Side-chain changes in a minibinder against a Streptomyces cupin domain

The starting design is an 88-residue minibinder, modelled with two helices lying across the β-strands of a cupin domain-containing protein from Streptomyces. All structures and binding outcomes here come from computational prediction, and none is measured.

Target sequence: MTMLRMRRPRARPRRRPRPMDVVVDRITLRPGDSTGWHYHLVPVFAVVLSGTLTRILHDGTVEVSPPGAMFVEAAGRDRVHLGHNPGSEPVVLQIAYALPEGAPLSYEAPAPPLCGPAAEITGVAPGCMTA

Starting design: RYRNVRRFRARGRRRERYRHVSFFFLNDGFMERIRRNFRRLVKRIEEMMENGEIDEEEAEYLIDQLEVFYEIVIDMIREARKEEKKKQ

Folding the sequences together gives this model.
């Protein structure tokens, strides 16, 4: 690591040997399904394997992700967001979480104040929020 | 490197939908799109660091985790392609 970041003052914290587990999950959203409004306490990485995903972020921003799109979802109680499938094709997501053991994948939350009409998206896919 | 701890999550009837996906992401064009989008996401994280949205330690953490995720995705696709060739 000597060349690219020469002026970095310190090594990373003890994350390298720390016992982080990766939880791998694959979620399918049928047309009209959603994840429900939720947040995470860790960053979440995802790639769209099929279909086109629509996400509504905490500030009302809309992101549309076609097949092959890759993104990270920010952590935080103030980063409530929703994924849904307003299209006619199933959406399949490959997801990974780096979690402490036993931690929940996500937490249900009310829609953020800035969502307007998107607050009415309530078609949570069976099992997406709970088993 | 990482512990591959699989946790079953029955989100959105996951088992039923997997069959519809396998043929879609096996082509070379999809693989290149995945590689390109991985590189774009790394660059975005670096830009967030440079403009002060995250510090260097957080950026390194995110990039390390993204690399683990990318390897998982690439391995998954390679195994799916290998299984398709065996059917022929």
């Amino acid at each position: 690591m000597t060349m690219l970041r020469m002026r970095r003052p310190r090594a990373r914290p003890r994350r390298r040997p720390r016992p982080m587990d990766v939880v791998v999950d694959r979620i399918t959203l049928r047309p009209g399904d959603s994840t429900g409004w939720h947040y995470h306490l860790v960053p979440v990485f995802a790639v769209v394997l099929s279909g086109t995903l629509t996400r509504i972020l905490h500030d009302g921003t809309v992101e549309v992700s076609p097949p092959g799109a890759m993104f990270v979802e920010a952590a935080g109680r103030d980063r409530v967001h929703l994924g849904h499938n307003p299209g006619s094709e199933p959406v399949v997501l490959q997801i990974a979480y780096a979690l402490p053991e036993g931690a929940p994948l996500s937490y249900e939350a009310p829609a953020p104040p800035l969502c307007g009409p998107a607050a009415e998206i309530t078609g949570v896919a069976p099992g997406c929020m709970t088993a | 490197r990482y512990r591959n701890v699989r946790r079953f999550r029955a989100r959105g009837r996951r088992r039923e939908r997997y069959r519809h996906v396998s043929f879609f992401f096996l082509n070379d064009g999809f693989m290149e799109r995945i590689r390109r989008n991985f590189r774009r996401l790394v660059k975005r994280i670096e830009e967030m660091m440079e403009n002060g949205e995250i510090d260097e330690e957080e950026a390194e953490y995110l990039i390390d985790q993204l690399e683990v995720f990318y390897e998982i995705v690439i391995d998954m696709i390679r195994e799916a392609r290998k299984e398709e060739k065996k059917k022929q």

The binder's third helix covers a largely hydrophobic surface, with F69 set among target F45, A46, V47, M70, Q94, I95 and A96. In the second helix, F30 rests against target L49, P67 and G68, N37 hydrogen-bonds to the backbone of target G68, and L41 meets target F45, M70, F71 and V72. The first helix reaches target L49, and the N-terminal segment touches target V22, V23 and R26. Each candidate is made from, and compared with, the best design so far, called the parent sequence. Changes always refer to binder residues.

Predicted affinity for the target after Y2F/R33K/R44W is greatly reduced. Position 2, in the N-terminal loop, loses its contact with target V22. In the second helix, K33 still touches target G68, and W44 reaches target V72, replacing an arginine that only grazed target E63. The binder also moves, so the new aromatic contact may come at the expense of the original fit.

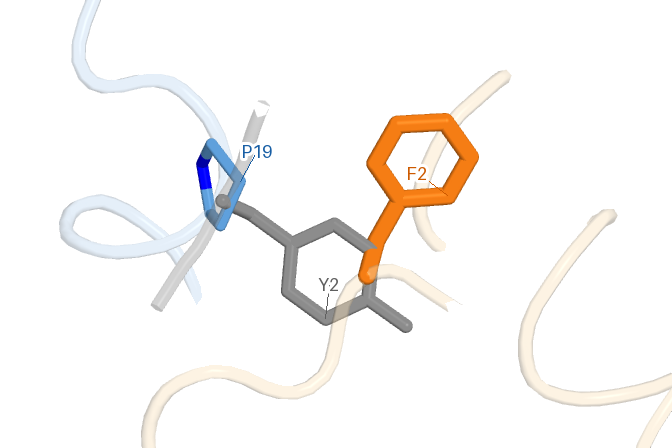
Y2F near target P19, with the old binder overlaid on the new pose; close-ups show the old side chain in gray, the new in orange and target residues in blue. Dashes in these pictures mark polar contacts in a single prediction; the text counts only contacts that most of the models share.

For F30Y/M49Y/E60M, the call is that predicted binding is sharply down. The added hydroxyl lets Y30 hydrogen-bond to the backbone of target L49, but nonpolar contact with target L49 and P67 disappears, and binder F38 leaves target M70. Y49 picks up target M6, while M60 makes no lasting contact. One hydrogen bond may be poor compensation for the lost hydrophobic contacts.

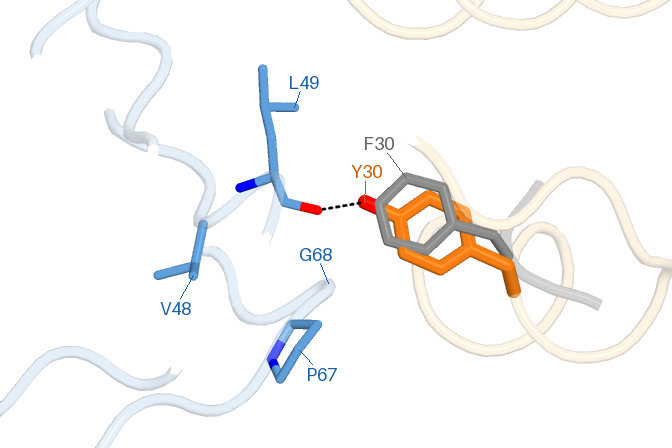
F30Y beside target V48, L49, P67 and G68.

Checked in silico, R9K/N37L/R44M looks like a major downgrade. The candidate cannot be placed reliably on the target. In the parent sequence, R9 and R44 contribute little contact, whereas the N37 amide bonds to the backbone of target G68. Leucine cannot make that bond, which makes N37L the likeliest cause, although it is not tested alone.

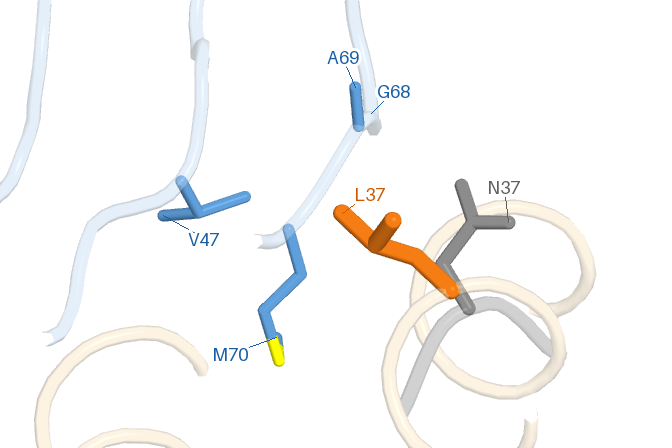
N37L near target G68, A69 and M70, with the variant overlaid on the earlier design's pose.

Modelled affinity after R7A/E60D/F69Y is reduced. Y69 hydrogen-bonds to the backbone of target V47 and Q94, but no longer makes the phenylalanine's nonpolar contacts with target V47, Q94 and I95. The binder moves, and its I72 trades target V24 for V22. A7 only brushes target V23, while D60 gains a salt bridge to target R10. Burying a hydroxyl at the centre of a hydrophobic patch may cost more than the new polar bonds return.

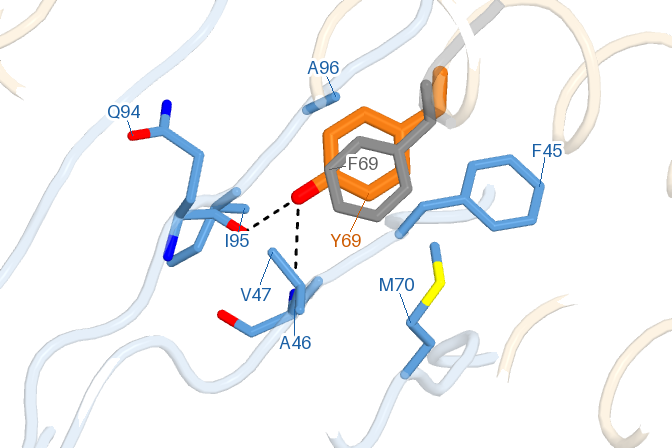
F69Y among target F45, V47, M70, Q94 and A96.

The prediction for F30E/E56D is that binding is far down. No dependable bound arrangement emerges. E56, in the third helix, only skims target R8 and P9, and aspartate keeps its charge. F30E is the more drastic change, putting a carboxylate where a ring covered target L49, P67 and G68, a surface with little to offer a negative charge.

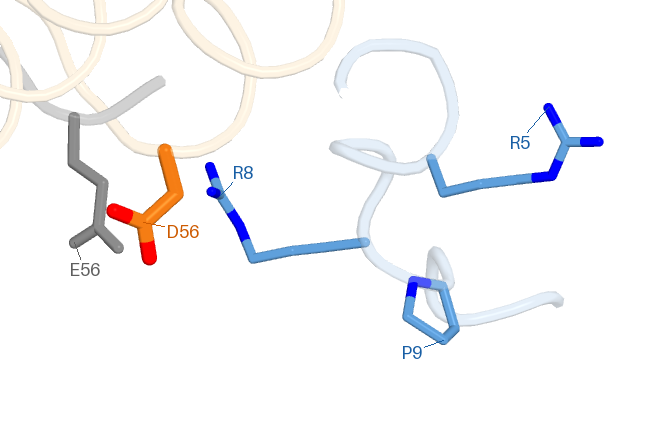
E56D near target R5, R8 and P9.

In the model, R11M/I34D looks like a severe downgrade. The position of the binder again becomes uncertain. R11 is a loop residue without a regular target contact, but I34 lies against target G68. Aspartate there would be costly to strip of water and is also a poor helix former, either of which could explain the result.

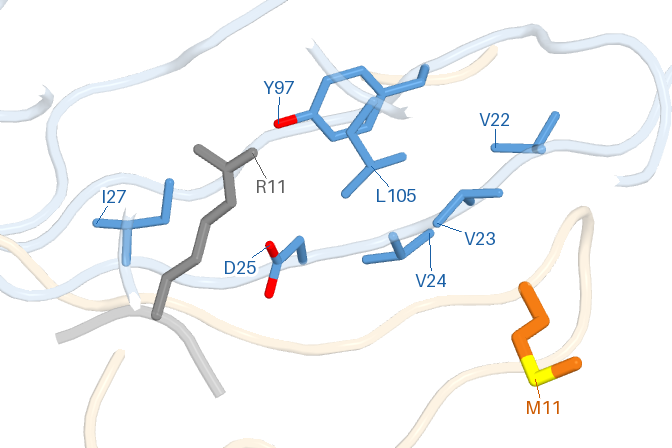
R11M near target V22, V23, V24 and D25, with the variant overlaid on the earlier design's pose.

Computed affinity after N37Q/L66I is much reduced. Both changes are conservative, yet the model finds no trustworthy placement. Glutamine keeps the amide that bonded to target G68 but holds it one carbon farther out. Isoleucine branches nearer the helix backbone than the leucine that met target F45. Exact geometry appears to matter at one or both sites.

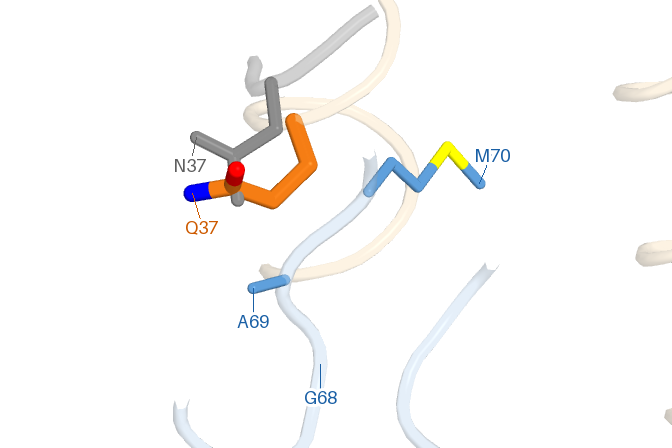
N37Q beside target G68, A69 and M70.

For R33E/L41V/E56Q, binding is expected to be down. The shorter V41 retains target M70 but falls short of target F45, F71 and V72, which plausibly accounts for the loss. E33 still touches target G68, and Q56 has no stable partner. As the binder resettles, its Y61 leaves target P43 and its R3 finds target G127 and C128.

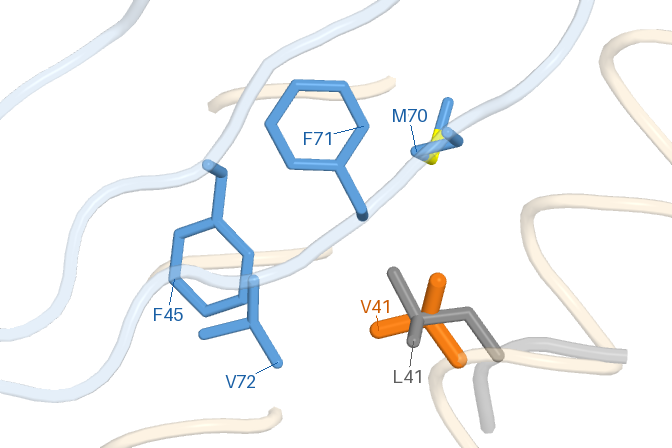
L41V facing target F45, M70, F71 and V72.

Checked computationally, E56L/E57Q/L66M looks like a downgrade. All these changes lie in the third helix. M66 meets target F45 as leucine did, and neither L56 nor Q57 holds a target contact. The binder moves, but the contacts do not clearly explain the decline. Removing acidic side chains near the target's arginine-rich N-terminal region is one possibility.

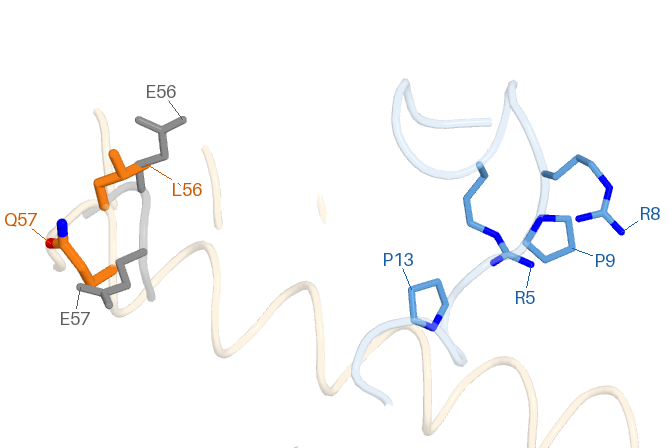
E56L/E57Q near target R5, R8, P9 and P13.

Predicted affinity after G12D/F69V is strongly reduced. Position 12 stays clear of the target. V69 keeps target F45 and A96 but loses target A46, V47, M70, Q94 and I95, and the binder is displaced. Valine is probably too small to fill this site. Taken with the tyrosine candidate, this suggests a need for both bulk and a nonpolar tip.

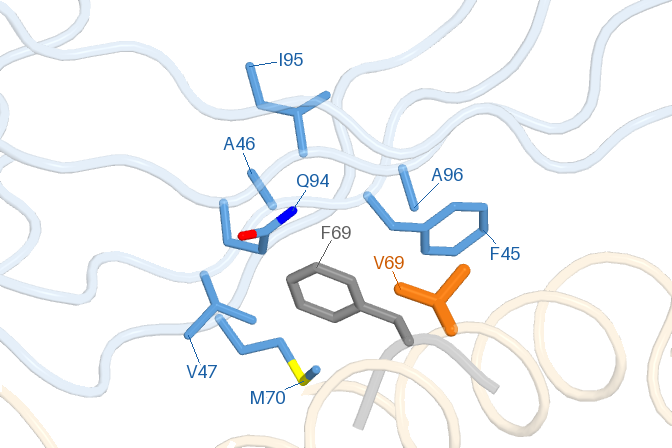
F69V among target F45, V47, M70, Q94 and A96.

The computed call for R1M/F8V is that binding is up. Neither original residue had a consistent target contact. In a rearranged complex, M1 lies against target I27 and L29 and makes a backbone hydrogen bond to target D33. V8 forms a backbone-to-backbone hydrogen bond with target V22 and touches target V24, while binder V68 gains target M20. Valine favors strand geometry and may help the N-terminal segment pair with the target's strand, though the two changes cannot be separated. Both are carried forward in the new parent sequence.

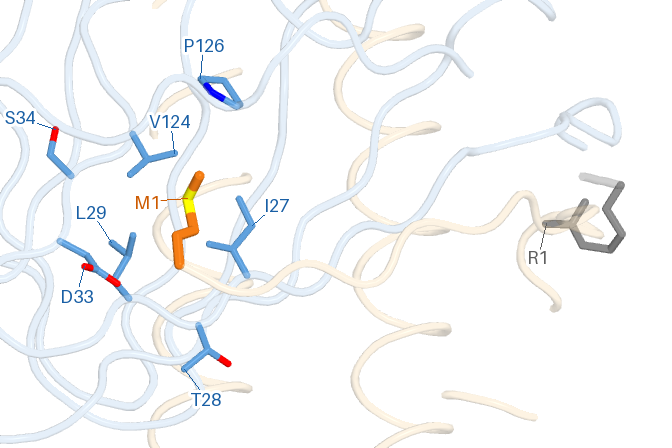
R1M near target I27, L29 and D33, with the old binder overlaid on the new pose.

In silico, N4E/Q65T looks like a downgrade. E4 preserves the backbone pairing with target R26 that N4 makes in the parent sequence, and T65 touches target F45 as glutamine did. Binder Y2 and R3 gain hydrogen bonds, but binder F38 loses target M70. The contacts give no clear cause, although threonine is less suited to a helix than glutamine.

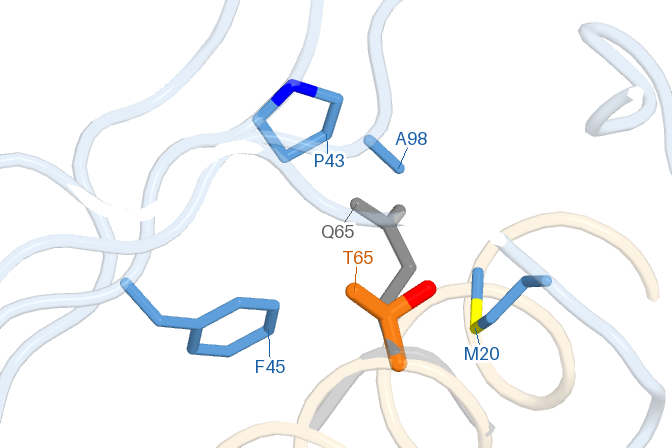
Q65T near target M20, P43, F45 and A98.

Modelled affinity after R3Y/R7D/Q65L is improved. Where Q65 met only target F45, L65 nestles among target M20, P43, F45 and A98, a nonpolar hollow that suits leucine. The binder adjusts so that its E58 forms a salt bridge with target R18, while its Y61 lies against that arginine and hydrogen-bonds to the backbone of target P19. Binder V68 releases target M20.

The N-terminal segment meanwhile gives up contacts. Y3 loses the arginine's salt bridge to target D25 and its contacts with target I27 and M129, and D7 merely grazes target V24, whereas R7 met target D21, E101 and A131. The gain therefore seems to lie along the third helix, although no candidate isolates Q65L. All three changes enter the parent sequence.

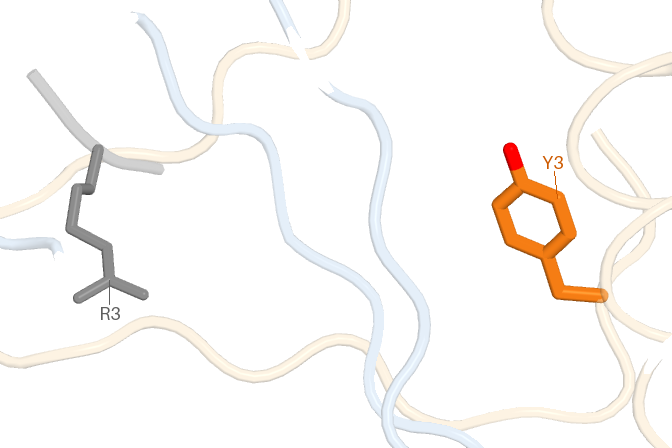
R3Y, with the old binder overlaid on the new pose and no target residue close enough to be drawn.

For F24L/E58T/L62I, predicted binding is flat. L24 loses target L49, T58 cannot form the salt bridge to target R18, and I62 keeps target F45 but not P43. Binder Y61 also parts from target R18 and P19. New backbone hydrogen bonds, from binder N4 to target M20 and V22 and from binder V8 to target V24, may offset these losses. The parent sequence is retained.

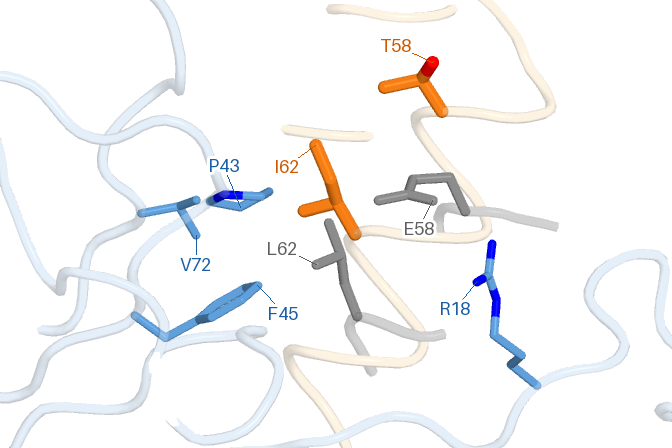
L62I/E58T near target R18, P43, F45 and V72.

Checked in the model, D7L/L41I looks like a large downgrade. L7 only brushes target V22, V23 and V24, and I41 touches target M70 and F71 just as leucine did. The binder nevertheless moves, separating its E58 and Y61 from target R18 and P19. The local contacts do not explain this, but both β-branched replacements of L41, valine and isoleucine, accompany a decline.

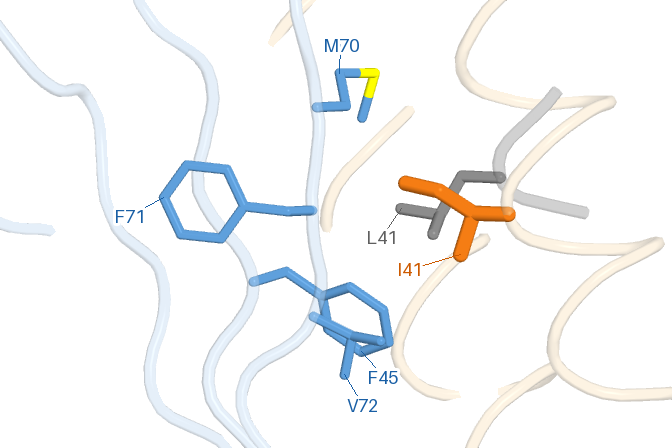
L41I facing target F45, M70, F71 and V72.

Expected affinity after Y61L/M76G is greatly reduced. L61 keeps target M20 but loses target R18 and the hydrogen bond to target P19. G76 has no side chain to cover target L49 and Q94, and may also loosen the third helix. Binder E58, D64 and I72 lose their partners as well. New backbone pairing by binder N4 and V8 appears insufficient to compensate for weakening both ends of this helix's contact surface.

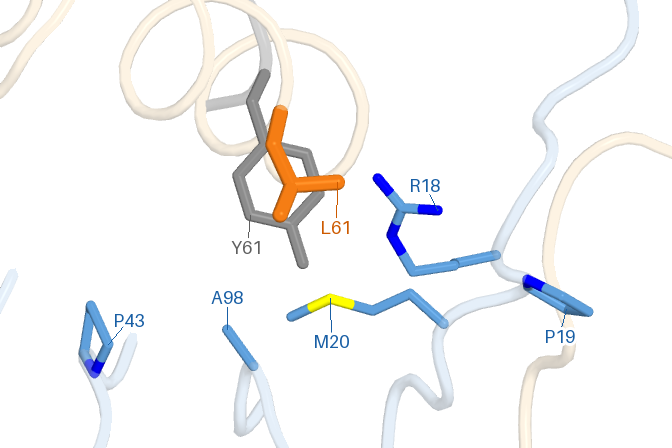
Y61L near target R18, P19 and M20.

The modelled call for Y3H/F30I is that binding is about level. Position 3 remains free of the target. I30 keeps target P67 while giving up target L49 and G68, and after some repositioning binder I34 gains target V47. Compared with the tyrosine and glutamate candidates, this suggests that position 30 needs a wholly nonpolar side chain more than it needs a ring. Neither change is kept.

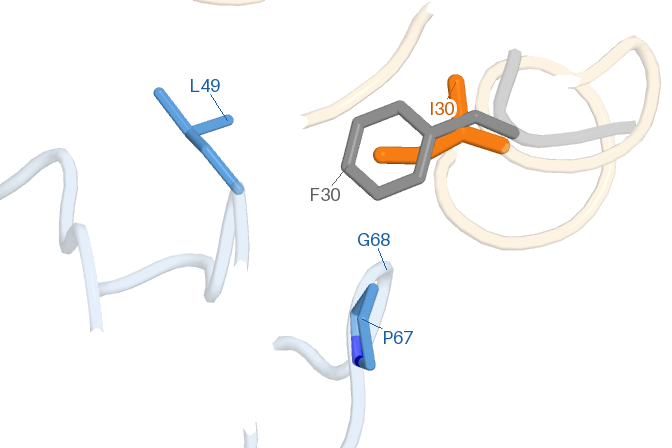
F30I near target L49, P67 and G68, with the old binder overlaid on the new pose.

Computationally, F38S/Y61E/V73I looks like a downgrade. The small, polar S38 makes only glancing contact with target M70, which phenylalanine covered. E61 gives up target R18, P19 and M20 for a faint contact with target R15, and binder E58 and D64 also lose their partners. I73 still meets target V47, and the N-terminal segment moves in beside target P19 and M20. The loss of one or both aromatic rings is the likely cause.

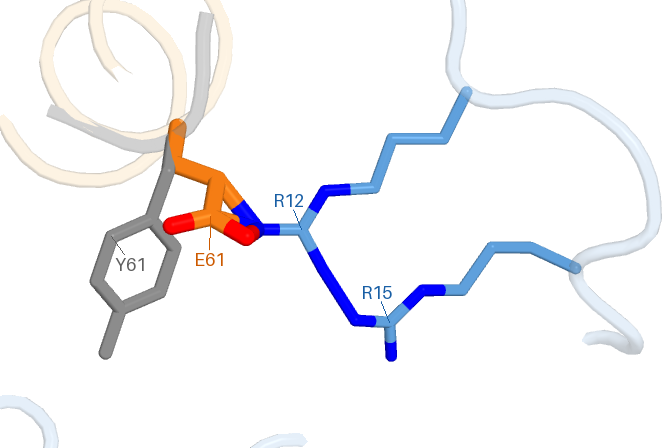
Y61E near target R12 and R15, with the old binder overlaid on the new pose.

Predicted affinity after R6Q/V8P is essentially unchanged. In the parent sequence, these strand residues only skim target V23 and V24, and neither replacement holds a contact once the binder resettles. Proline lacks the backbone NH used in strand pairing, so its tolerance suggests that pairing at position 8 is by now dispensable. The parent sequence stands.

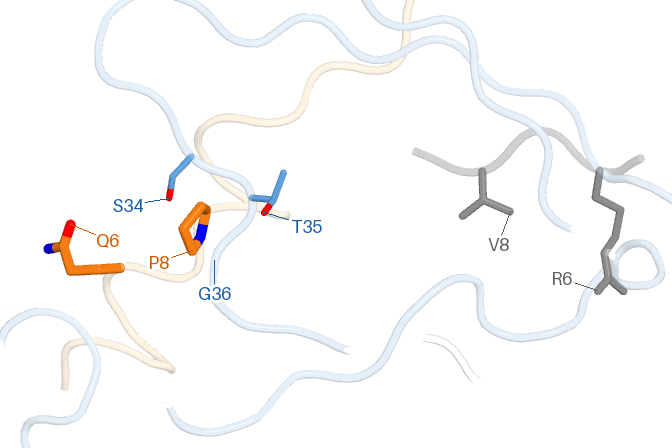
R6Q/V8P near target S34, T35 and G36, with the old binder overlaid on the new pose.

The best design overall carries R1M/R3Y/R7D/F8V/Q65L. It is predicted to bind far better than the starting design, and its interface is modelled with confidence.

Final design: MYYNVRDVRARGRRRERYRHVSFFFLNDGFMERIRRNFRRLVKRIEEMMENGEIDEEEAEYLIDLLEVFYEIVIDMIREARKEEKKKQ

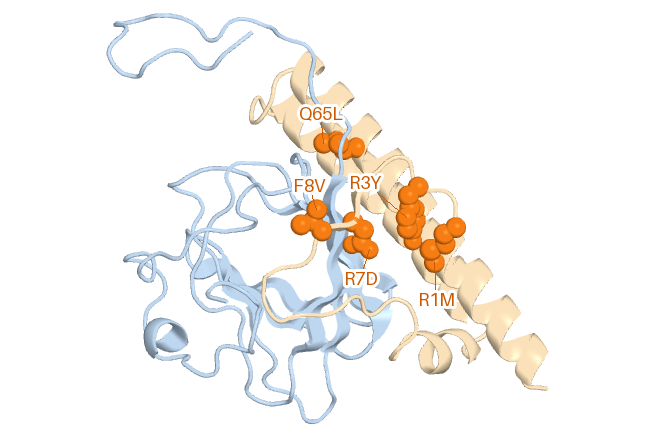
The final complex, with the target in pale blue, the binder in pale orange and side chains that differ from the start as orange spheres.

The predictions favor a binder whose second and third helices closely cover the target's hydrophobic strands. Phenylalanine is preferred at binder position 69, against target F45, V47, M70 and A96, with leucine at 65 in the hollow by target M20, P43 and A98. Around them, the favored binder residues are L41 and F38 on target M70, L66 on target F45, M76 on target L49 and Q94, and nonpolar side chains at 30 and 34 by target P67 and G68. Polar contacts fit at the rim, where binder N37 bonds to the backbone of target G68, Y61 meets target R18 and P19, and E57 and E58 pair with target R15 and R18. The salt bridge from E58 appears replaceable, and the N-terminal segment's contacts vary from model to model.

Because every candidate combines changes, these preferences are inferences. The predictions argue against acidic residues at binder positions 30 and 34, an added hydroxyl at 30 or 69, smaller side chains at 38, 61, 69 or 76, and even conservative replacements at 37, 41 and 66.